User: How can an antibody grip a site made of two helices and a short loop, where glutamates sit among small nonpolar patches and exposed backbone? The target is an XRE family transcriptional regulator from Bacillales, possibly just one domain of it, and the binder is an antibody Fv.

Target: MSNIVEEHRKKLEKSQEEIATHLGISRQHYNAIENNRSKPSVELAKALAEVLGISWTIFFDNEVNT

Starting Fv: VH: EVQLVQSGAEVKKPGSSVKVSCKASGGTFSKYWVNWVRQAPGQGLEWMGGILLKYGLTNYAQKFQGRVTITADESTSTAYMELSSLRSEDTAVYFCARTLELSFPTLAIWGQGTMVTVSS VL: QSVLTQPPSASGTPGLRVTISCSGSSSNIGDTGVNWYQHLPGTAPKLLIHSNNKRPSGVPDRFSGSKSGTSASLAISGLQSEDEADYYCAAFDNDEVSIVFGGGTKLTVL

Predicted complex (target, then binder):
Amino acid sequence: MSNIVEEHRKKLEKSQEEIATHLGISRQHYNAIENNRSKPSVELAKALAEVLGISWTIFFDNEVNT
Amino acid sequence: EVQLVQSGAEVKKPGSSVKVSCKASGGTFSKYWVNWVRQAPGQGLEWMGGILLKYGLTNYAQKFQGRVTITADESTSTAYMELSSLRSEDTAVYFCARTLELSFPTLAIWGQGTMVTVSS
Amino acid sequence: QSVLTQPPSASGTPGLRVTISCSGSSSNIGDTGVNWYQHLPGTAPKLLIHSNNKRPSGVPDRFSGSKSGTSASLAISGLQSEDEADYYCAAFDNDEVSIVFGGGTKLTVL
């Protein structure tokens, strides 16, 4: 199973807290997004994608896991 | 070398609105959070909200939700804060402050402040 | 009132060291760390310390910061008369989803 969002965060050696704080959201909100329990707004998705070095559309694709 | 220059002082009546501008000189504006912080007479600093212009991402303090609107215009490198339904307790100096790139909540560069006086 | 607690005033003697405390909680300083700002009334605030203990370019090394658990401290060594100012701690709070400030400490240099 692969979580592209988590993999890219860990390559940057950043905690969920660090990413969430820099984008002005709670760690709980970020955790829900990273674990596919919540969808970010388009605005937040684009900001996350720039930080993580991924395509923002990943947050809106079918979350085909693993 | 980046400077933030704010609009001039304003005197307002209760119930009206005020819109304060914050213009960045030199460099890109869109990759940074622009935040608004106020200080009422004899009080400390109070964060109101901010915007990450490139993505239109806003964050408002709960206290100001519904009364504050923060916007920005990338073409003029200017951010705006509008506070509606003014009351006398909104009399304060309003500062804009910019982060370093994607480094909310660190307020690295500050504008000079804009005095807003609300009186009848 | 202020989410972070600072003493309302502090005083120090020129050439000596003064510290200013800041008390928060797990949801702010504990989770996300602390920043410090210097504010001379009539001017803009100035960032002194970010990420608990880091000085931005241009801030003298006589200013230092530390964090322990949910508390933070700003230290000023070699105190100078121009250090007389208001000092604010700040943090992001995960519960408020906001930047929160201390009430400020007015430092007098005697």
């Amino acid at each position: 199973m692969s979580n592209i969002v988590e993999e890219h965060r860990k390559k940057l050696e950043k905690s969920q807290e660090e990413i969430a704080t820099h984008l002005g959201i709670s760690r709980q909100h970020y955790n829900a997004i990273e674990n596919n329990r919540s969808k970010p707004s388009v605005e937040l998705a684009k900001a996350l994608a720039e930080v993580l070095g991924i395509s923002w559309t990943i947050f809106f694709d079918n979350e085909v896991n693993t | 070398e980046v400077q933030l220059v704010q609009s001039g002082a304003e005197v307002k009546k209760p119930g009206s609105s005020v819109k304060v501008s914050c213009k960045a000189s030199g460099g890109t504006f869109s990759k940074y959070w622009v935040n608004w912080v106020r200080q009422a007479p004899g009080q400390g600093l109070e964060w109101m909200g901010g915007i990450l212009l490139k993505y239109g991402l806003t964050n408002y303090a709960q206290k100001f939700q519904g009364r504050v609107t923060i916007t920005a215009d990338e073409s003029t490198s200017t951010a705006y804060m509008e506070l509606s339904s003014l009351r006398s307790e909104d009399t304060a100096v309003y500062f804009c402050a910019r982060t370093l790139e994607l480094s909310f909540p660190t307020l690295a560069i500050w504008g000079q402040g804009t005095m807003v006086t609300v009186s009848s | 009132q202020s989410v972070l607690t600072q003493p309302p005033s502090a005083s120090g003697t020129p050439g000596l060291r003064v510290t200013i405390s800041c008390s928060g909680s797990s949801s702010n300083i504990g989770d996300t760390g602390v920043n410090w700002y210097q504010h001379l009334p009539g001017t803009a605030p100035k960032l002194l310390i970010h990420s608990n203990n880091k000085r931005p370019s241009g801030v003298p090394d006589r200013f230092s910061g530390s964090k322990s658990g949910t508390s933070a401290s700003l230290a000023i060594s070699g105190l100078q008369s121009e250090d007389e100012a208001d000092y604010y701690c700040a943090a992001f709070d995960n519960d408020e989803v906001s930047i929160v400030f201390g009430g400020g400490t007015k430092l007098t240099v005697l």

Advisor: It has to cover the nonpolar patches while finding partners for the polar groups it buries. All structures and binding changes here are a computational model's predictions, not observations. H: and L: mark the binder's heavy and light chains, each numbered sequentially, and target residues have no prefix.

At the start, CDR-H2 faces the target helix running through E43 to V51. H:W33 and CDR-H3 meet the helix end at T21 to L23, and CDR-L3 lies along the loop from G24 to S26. Each variant is compared with the reference, the best design so far.

User: H:Y55 lies against E43, K46, A47 and E50, and hydrogen-bonds to E50. What does H:Y55->K do?

Advisor: Predicted binding is about the same, so the starting design remains the reference. The lysine forms a salt bridge with E50 and still touches K46 and A47, but the E43 contact goes, as does a hydrogen bond from L:N94 to E17. The new charge pair may simply offset those losses.

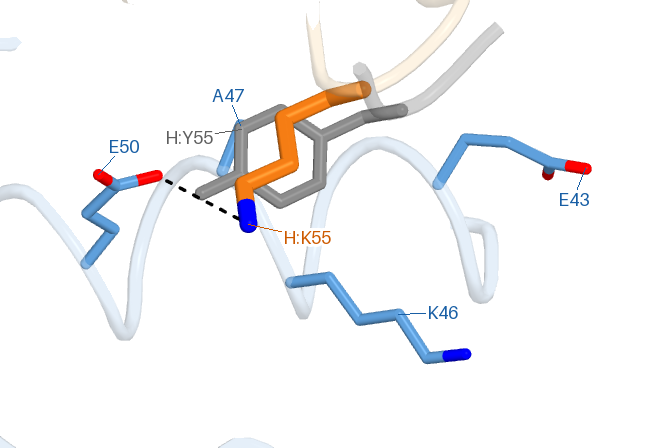
H:Y55->K beside E43, K46, A47 and E50, with the old side chain gray, the new one orange and target residues blue. The close-ups each come from a single predicted structure, whose polar contacts are dashed; some don't hold up in repeat predictions, and the text doesn't count them.

User: L:D31 sits near the like charge of E17, L:F92 covers T21, G24 and I25, and L:N94 hydrogen-bonds to E17 and the R27 backbone. What about L:D31->A + L:F92->G + L:N94->D?

Advisor: That gives a large predicted loss, and the variant is dropped. The model cannot place the antibody reliably, so there are no new contacts to read. Stripping the aromatic ring from the target loop is a plausible cause, but this variant cannot separate its three changes.

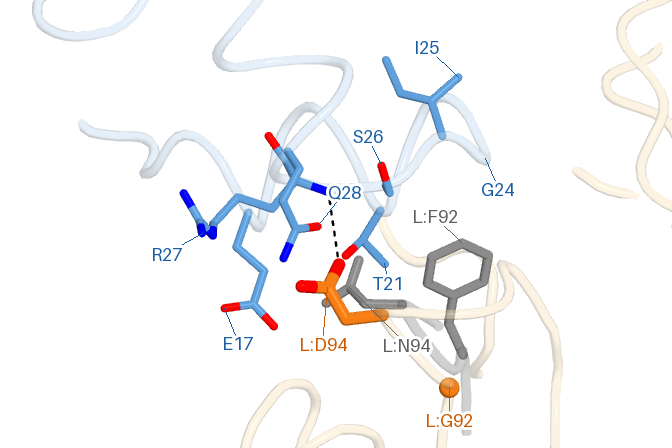
L:F92->G and L:N94->D near E17, T21 and the stretch from G24 to Q28.

User: H:L102, in CDR-H3, only grazes H22 and V51. How does H:L102->G fare?

Advisor: The modelled interaction is essentially unchanged, and the leucine stays. Glycine keeps just a faint contact with H22, which suggests that the leucine contributes little in this design.

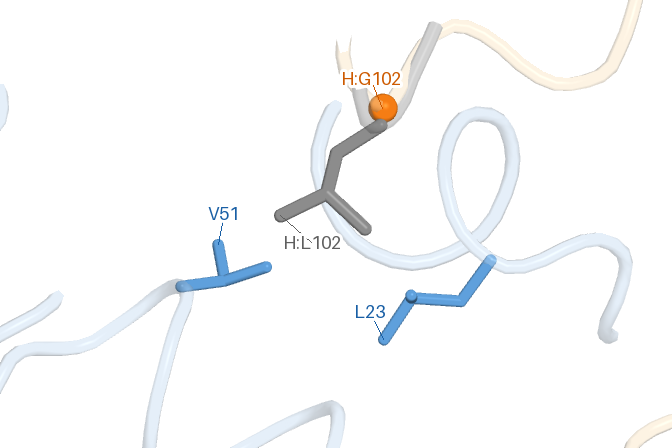
H:L102->G with L23 and V51.

User: H:T58, in CDR-H2, makes no lasting contact with the target. What happens with H:T58->I?

Advisor: It is predicted to boost binding, and this variant becomes the reference. The isoleucine makes no lasting contact either, so direct contacts do not explain the gain. It might influence how its neighbours H:L57 and H:N59 are presented to the target.

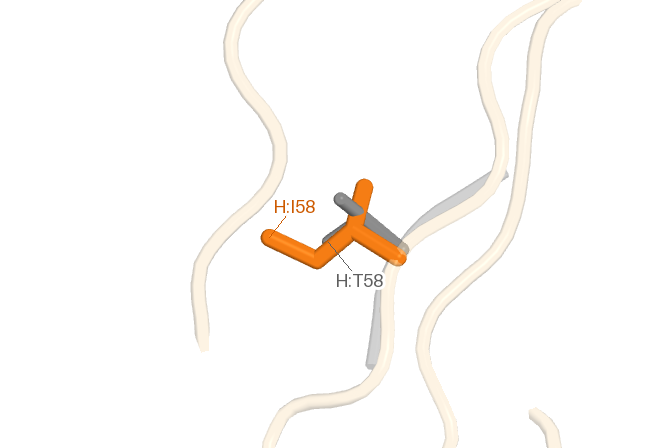
H:T58->I, with no target residue close enough to be drawn.

User: In this reference H:L57 touches L44, and H:L102 touches V51. H:F104 rests against H22 and G24, with a hydrogen bond between its backbone and that of H22. What comes of H:L57->F + H:L102->R + H:F104->W?

Advisor: The modelled interaction gets weaker, so none of these is kept. H:F57 spreads over L23, E43, L44 and A47. H:R102 leaves V51 for H22, bonding to it through its own backbone, while the backbone bond of H:W104 moves to T21. A salt bridge from H:K31 to E50 disappears, as do the contacts of H:Y55 with K46 and H:P105 with T21. The extra bulk may shift the whole fit, though no single change can be blamed.

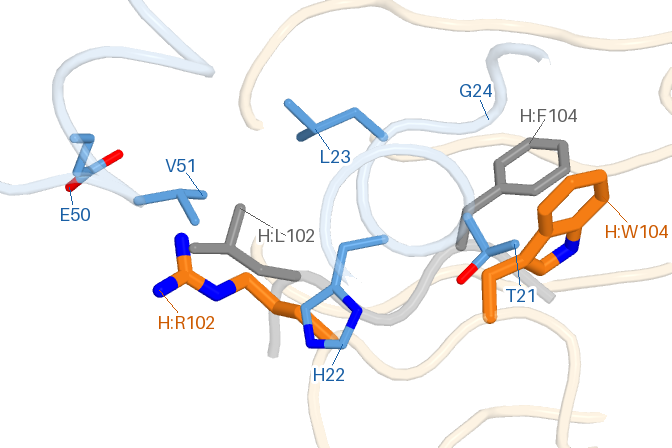
H:L102->R and H:F104->W with T21 to G24, E50 and V51.

User: What about H:L102->Y alone, replacing the leucine that touches V51?

Advisor: This is predicted to diminish binding, and the reference stands. The tyrosine hydrogen-bonds to E50 and meets H22, including through a backbone bond. However, the V51 contact is lost, along with the H:K31 salt bridge to E50 and the contact of L:F92 with G24. In this setting, the new bonds seem not to repay the disturbance around them.

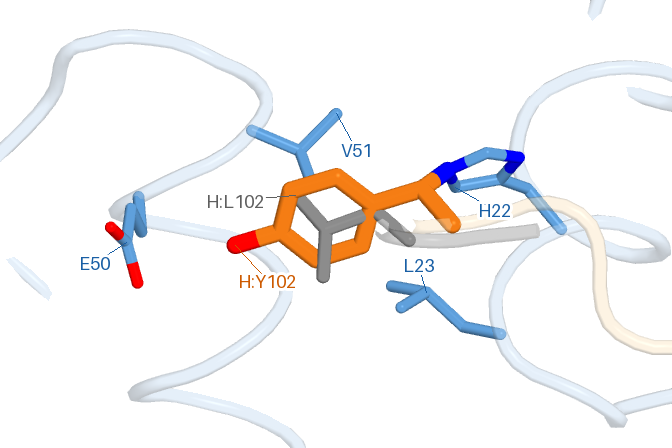
H:L102->Y among H22, L23, E50 and V51.

User: L:N94 still hydrogen-bonds to E17 and the R27 backbone. What does L:N94->D do by itself?

Advisor: It brings a predicted gain and is carried into the reference. The aspartate keeps the R27 backbone bond and adds contact with S26, although it gives up the E17 bond and puts a like charge nearby. R27 lies at the start of a helix, where free backbone NH groups often welcome a carboxylate, and that may outweigh the repulsion. This change alone therefore seems unlikely to explain the earlier light-chain loss.

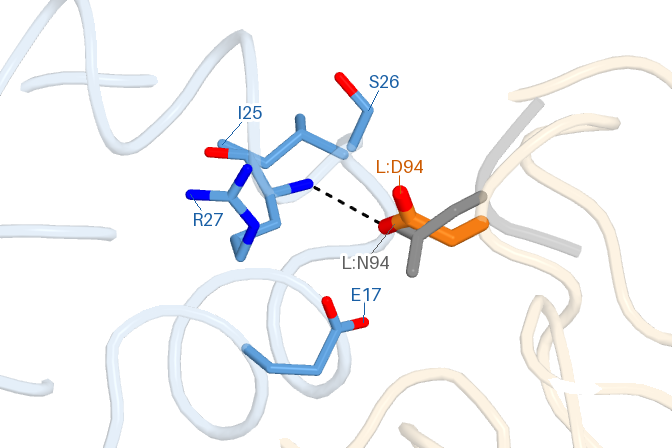
L:N94->D with E17, I25, S26 and R27.

User: H:S103 just brushes H22. How does H:S103->N compare?

Advisor: The modelled interaction gets stronger, making this the new reference. Asparagine settles against H22, probably because its longer side chain spans a gap that serine leaves open while staying polar.

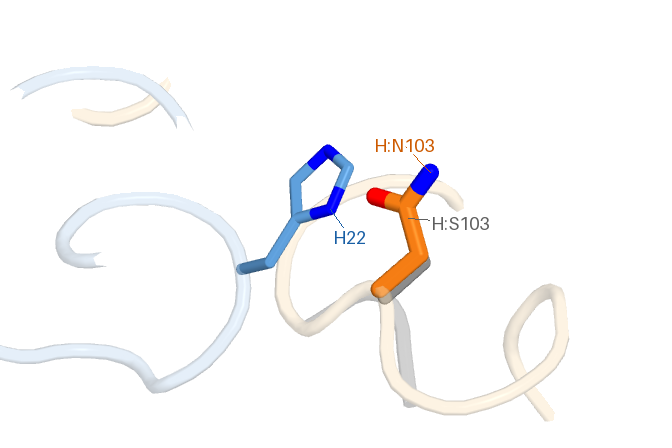
H:S103->N next to H22.

User: H:L102 now lies against both E50 and V51. What is the effect of H:L102->V?

Advisor: The result is a predicted loss, so leucine is retained. Valine loses both contacts and makes a backbone hydrogen bond to H22 instead. Shorter reach may not be the whole reason, since glycine is tolerated in the starting design. Branching next to the backbone could also strain the loop, or the leucine may matter more in this reference.

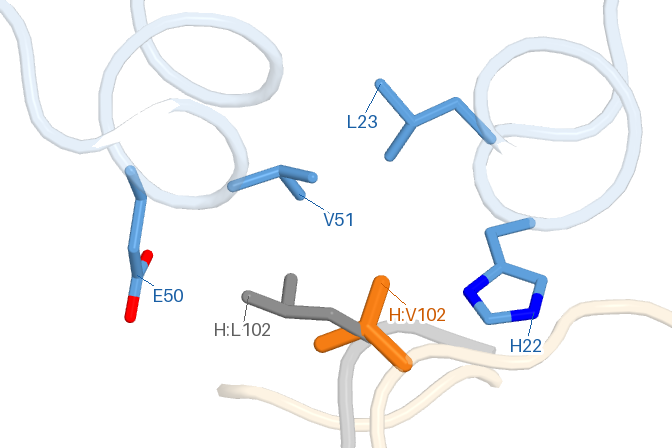
H:L102->V with H22, L23, E50 and V51.

User: H:P105 sits against T21. What follows from H:P105->D?

Advisor: It is predicted to diminish binding sharply and is set aside. The aspartate hardly reaches T21, and H:N103 loses its contact with H22. Proline probably provides both a nonpolar surface and a constraint on the shape of CDR-H3, and a flexible, charged residue offers neither.

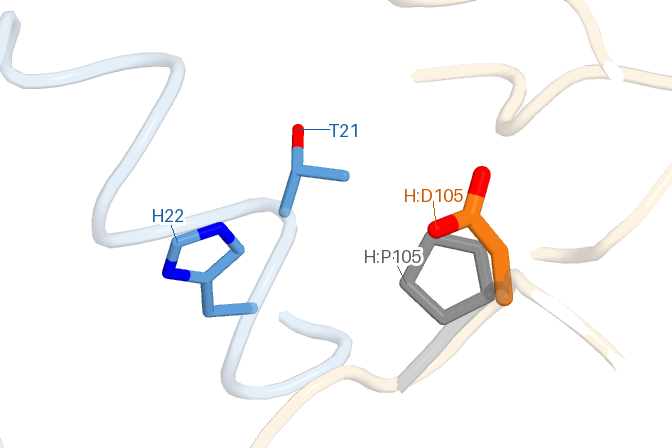
H:P105->D near T21 and H22.

User: H:F29 and L:G33 have no consistent target contacts, while H:L102 touches E50 and V51. What about H:F29->L + H:L102->M + L:G33->A?

Advisor: Together they give a predicted gain, and all three enter the reference. Methionine keeps E50 and V51 and extends to A47, though H:F104 loses its packing against H22. H:L29 and L:A33 remain away from the target. A flexible, unbranched side chain may suit this helix surface, but the other changes could be acting indirectly, so the credit belongs to the set.

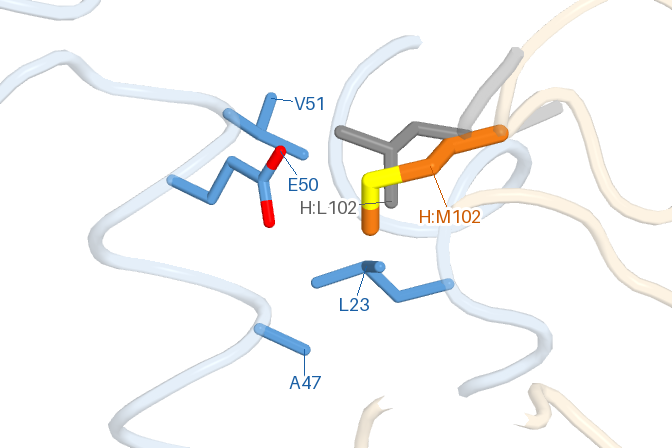
H:L102->M with L23, A47, E50 and V51.

User: With H:M102 touching A47, E50 and V51, what does H:M102->Y do?

Advisor: Predicted binding holds about level, and methionine stays. The tyrosine lies against E50 and V51 and hydrogen-bonds to E50 and, through its backbone, to H22, but it misses A47. H:F104 regains its H22 packing, while L:F92 loses I25. Unlike the earlier tyrosine, this one preserves the V51 contact, so its effect appears to depend on the surrounding design.

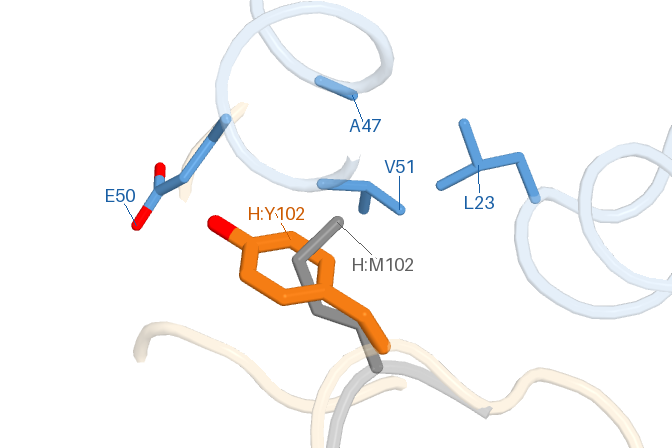
H:M102->Y with L23, A47, E50 and V51.

User: H:K54 forms a salt bridge with E50. H:F104 covers G24 and bonds backbone to backbone with H22, and L:D31 only skims E17 and R27. How does H:K54->N + H:F104->D + L:D31->K fare?

Advisor: The modelled interaction gets much weaker, and the reference is unchanged. No dependable bound arrangement emerges. Removing the charge that pairs with E50 and replacing the ring over G24 with a carboxylate could each be costly, but their effects cannot be separated from each other or from that of the new lysine.

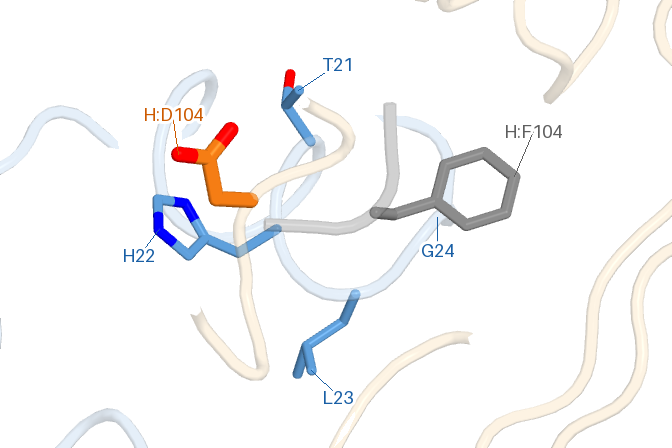
H:F104->D near T21 to G24, with the variant laid onto the earlier design's pose.

User: L:F92 spans T21, G24 and I25. What happens with L:F92->K?

Advisor: There is a large predicted loss, so phenylalanine remains. The lysine forms a salt bridge with E17, hydrogen-bonds to the I25 backbone and still touches T21, but it no longer covers G24 and I25. H:W33 and L:V97 pick up G24, the H:F104 backbone bond slips from H22 to T21, H:N103 loses H22, and H:M102 loses E50. The ring seems to hold the interface in register in a way that new polar bonds cannot replace. That would also fit the loss in the variant containing glycine here.

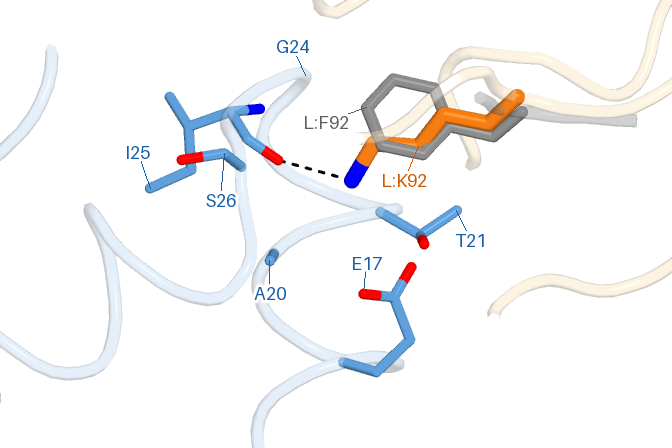
L:F92->K with E17, A20, T21, G24, I25 and S26.

User: H:F104 lies over G24 and has its backbone bond to H22. What does H:F104->Y do?

Advisor: This is predicted to diminish binding greatly, and it is not kept. The tyrosine touches H22 and G24, but the backbone hydrogen bond is gone. The added hydroxyl may displace the ring and pull the backbone out of alignment. The variant containing tryptophan also loses that H22 bond, consistent with a tight fit here.

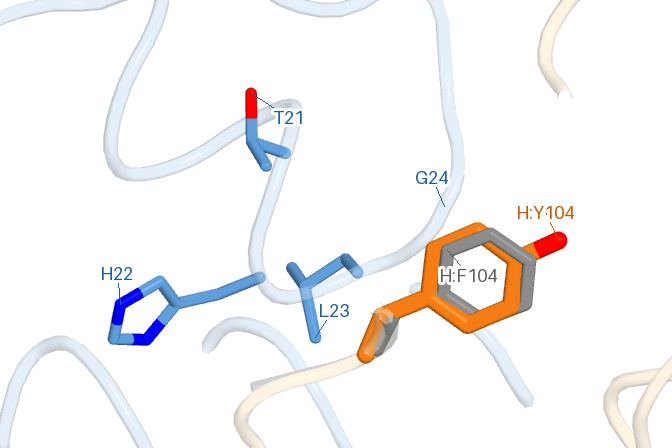
H:F104->Y with T21, H22, L23 and G24.

User: Which design is best overall, and what does this target want from a binder?

Advisor: The best carries H:F29->L + H:T58->I + H:L102->M + H:S103->N + L:G33->A + L:N94->D. It shows a large predicted gain over the start, and its interface is modelled with confidence.

Final Fv: VH: EVQLVQSGAEVKKPGSSVKVSCKASGGTLSKYWVNWVRQAPGQGLEWMGGILLKYGLINYAQKFQGRVTITADESTSTAYMELSSLRSEDTAVYFCARTLEMNFPTLAIWGQGTMVTVSS VL: QSVLTQPPSASGTPGLRVTISCSGSSSNIGDTAVNWYQHLPGTAPKLLIHSNNKRPSGVPDRFSGSKSGTSASLAISGLQSEDEADYYCAAFDDDEVSIVFGGGTKLTVL

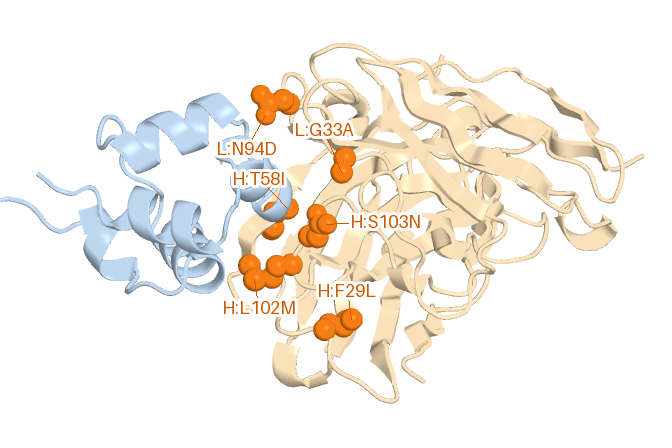
The whole final complex, with the target pale blue, the binder pale orange and the side chains that differ from the start as orange spheres.

The predictions favor close nonpolar cover from T21 to I25, with phenylalanines at H:104 and L:92, proline at H:105, and support from H:W33 and L:V97. Polar groups meet the exposed target backbone: H:W33 and the H:F104 backbone at H22, H:N59 at G24, and an aspartate at L:94 at R27. Asparagine is preferred to serine at H:103, beside H22.

On the other helix, H:K31 and H:K54 pair with E50 and H:Y55 hydrogen-bonds to it, though lysine does about as well at H:55. H:L57 covers E43 and L44. Methionine at H:102 reaches A47, E50 and V51, with tyrosine comparable in the final setting. Isoleucine at H:58 is favored despite lying outside the contact surface.

The predictions argue against charge at L:92 or H:105, tyrosine at H:104 and valine at H:102. They also caution against gaining a salt bridge or hydrogen bond at the expense of the close fit around H22 and G24.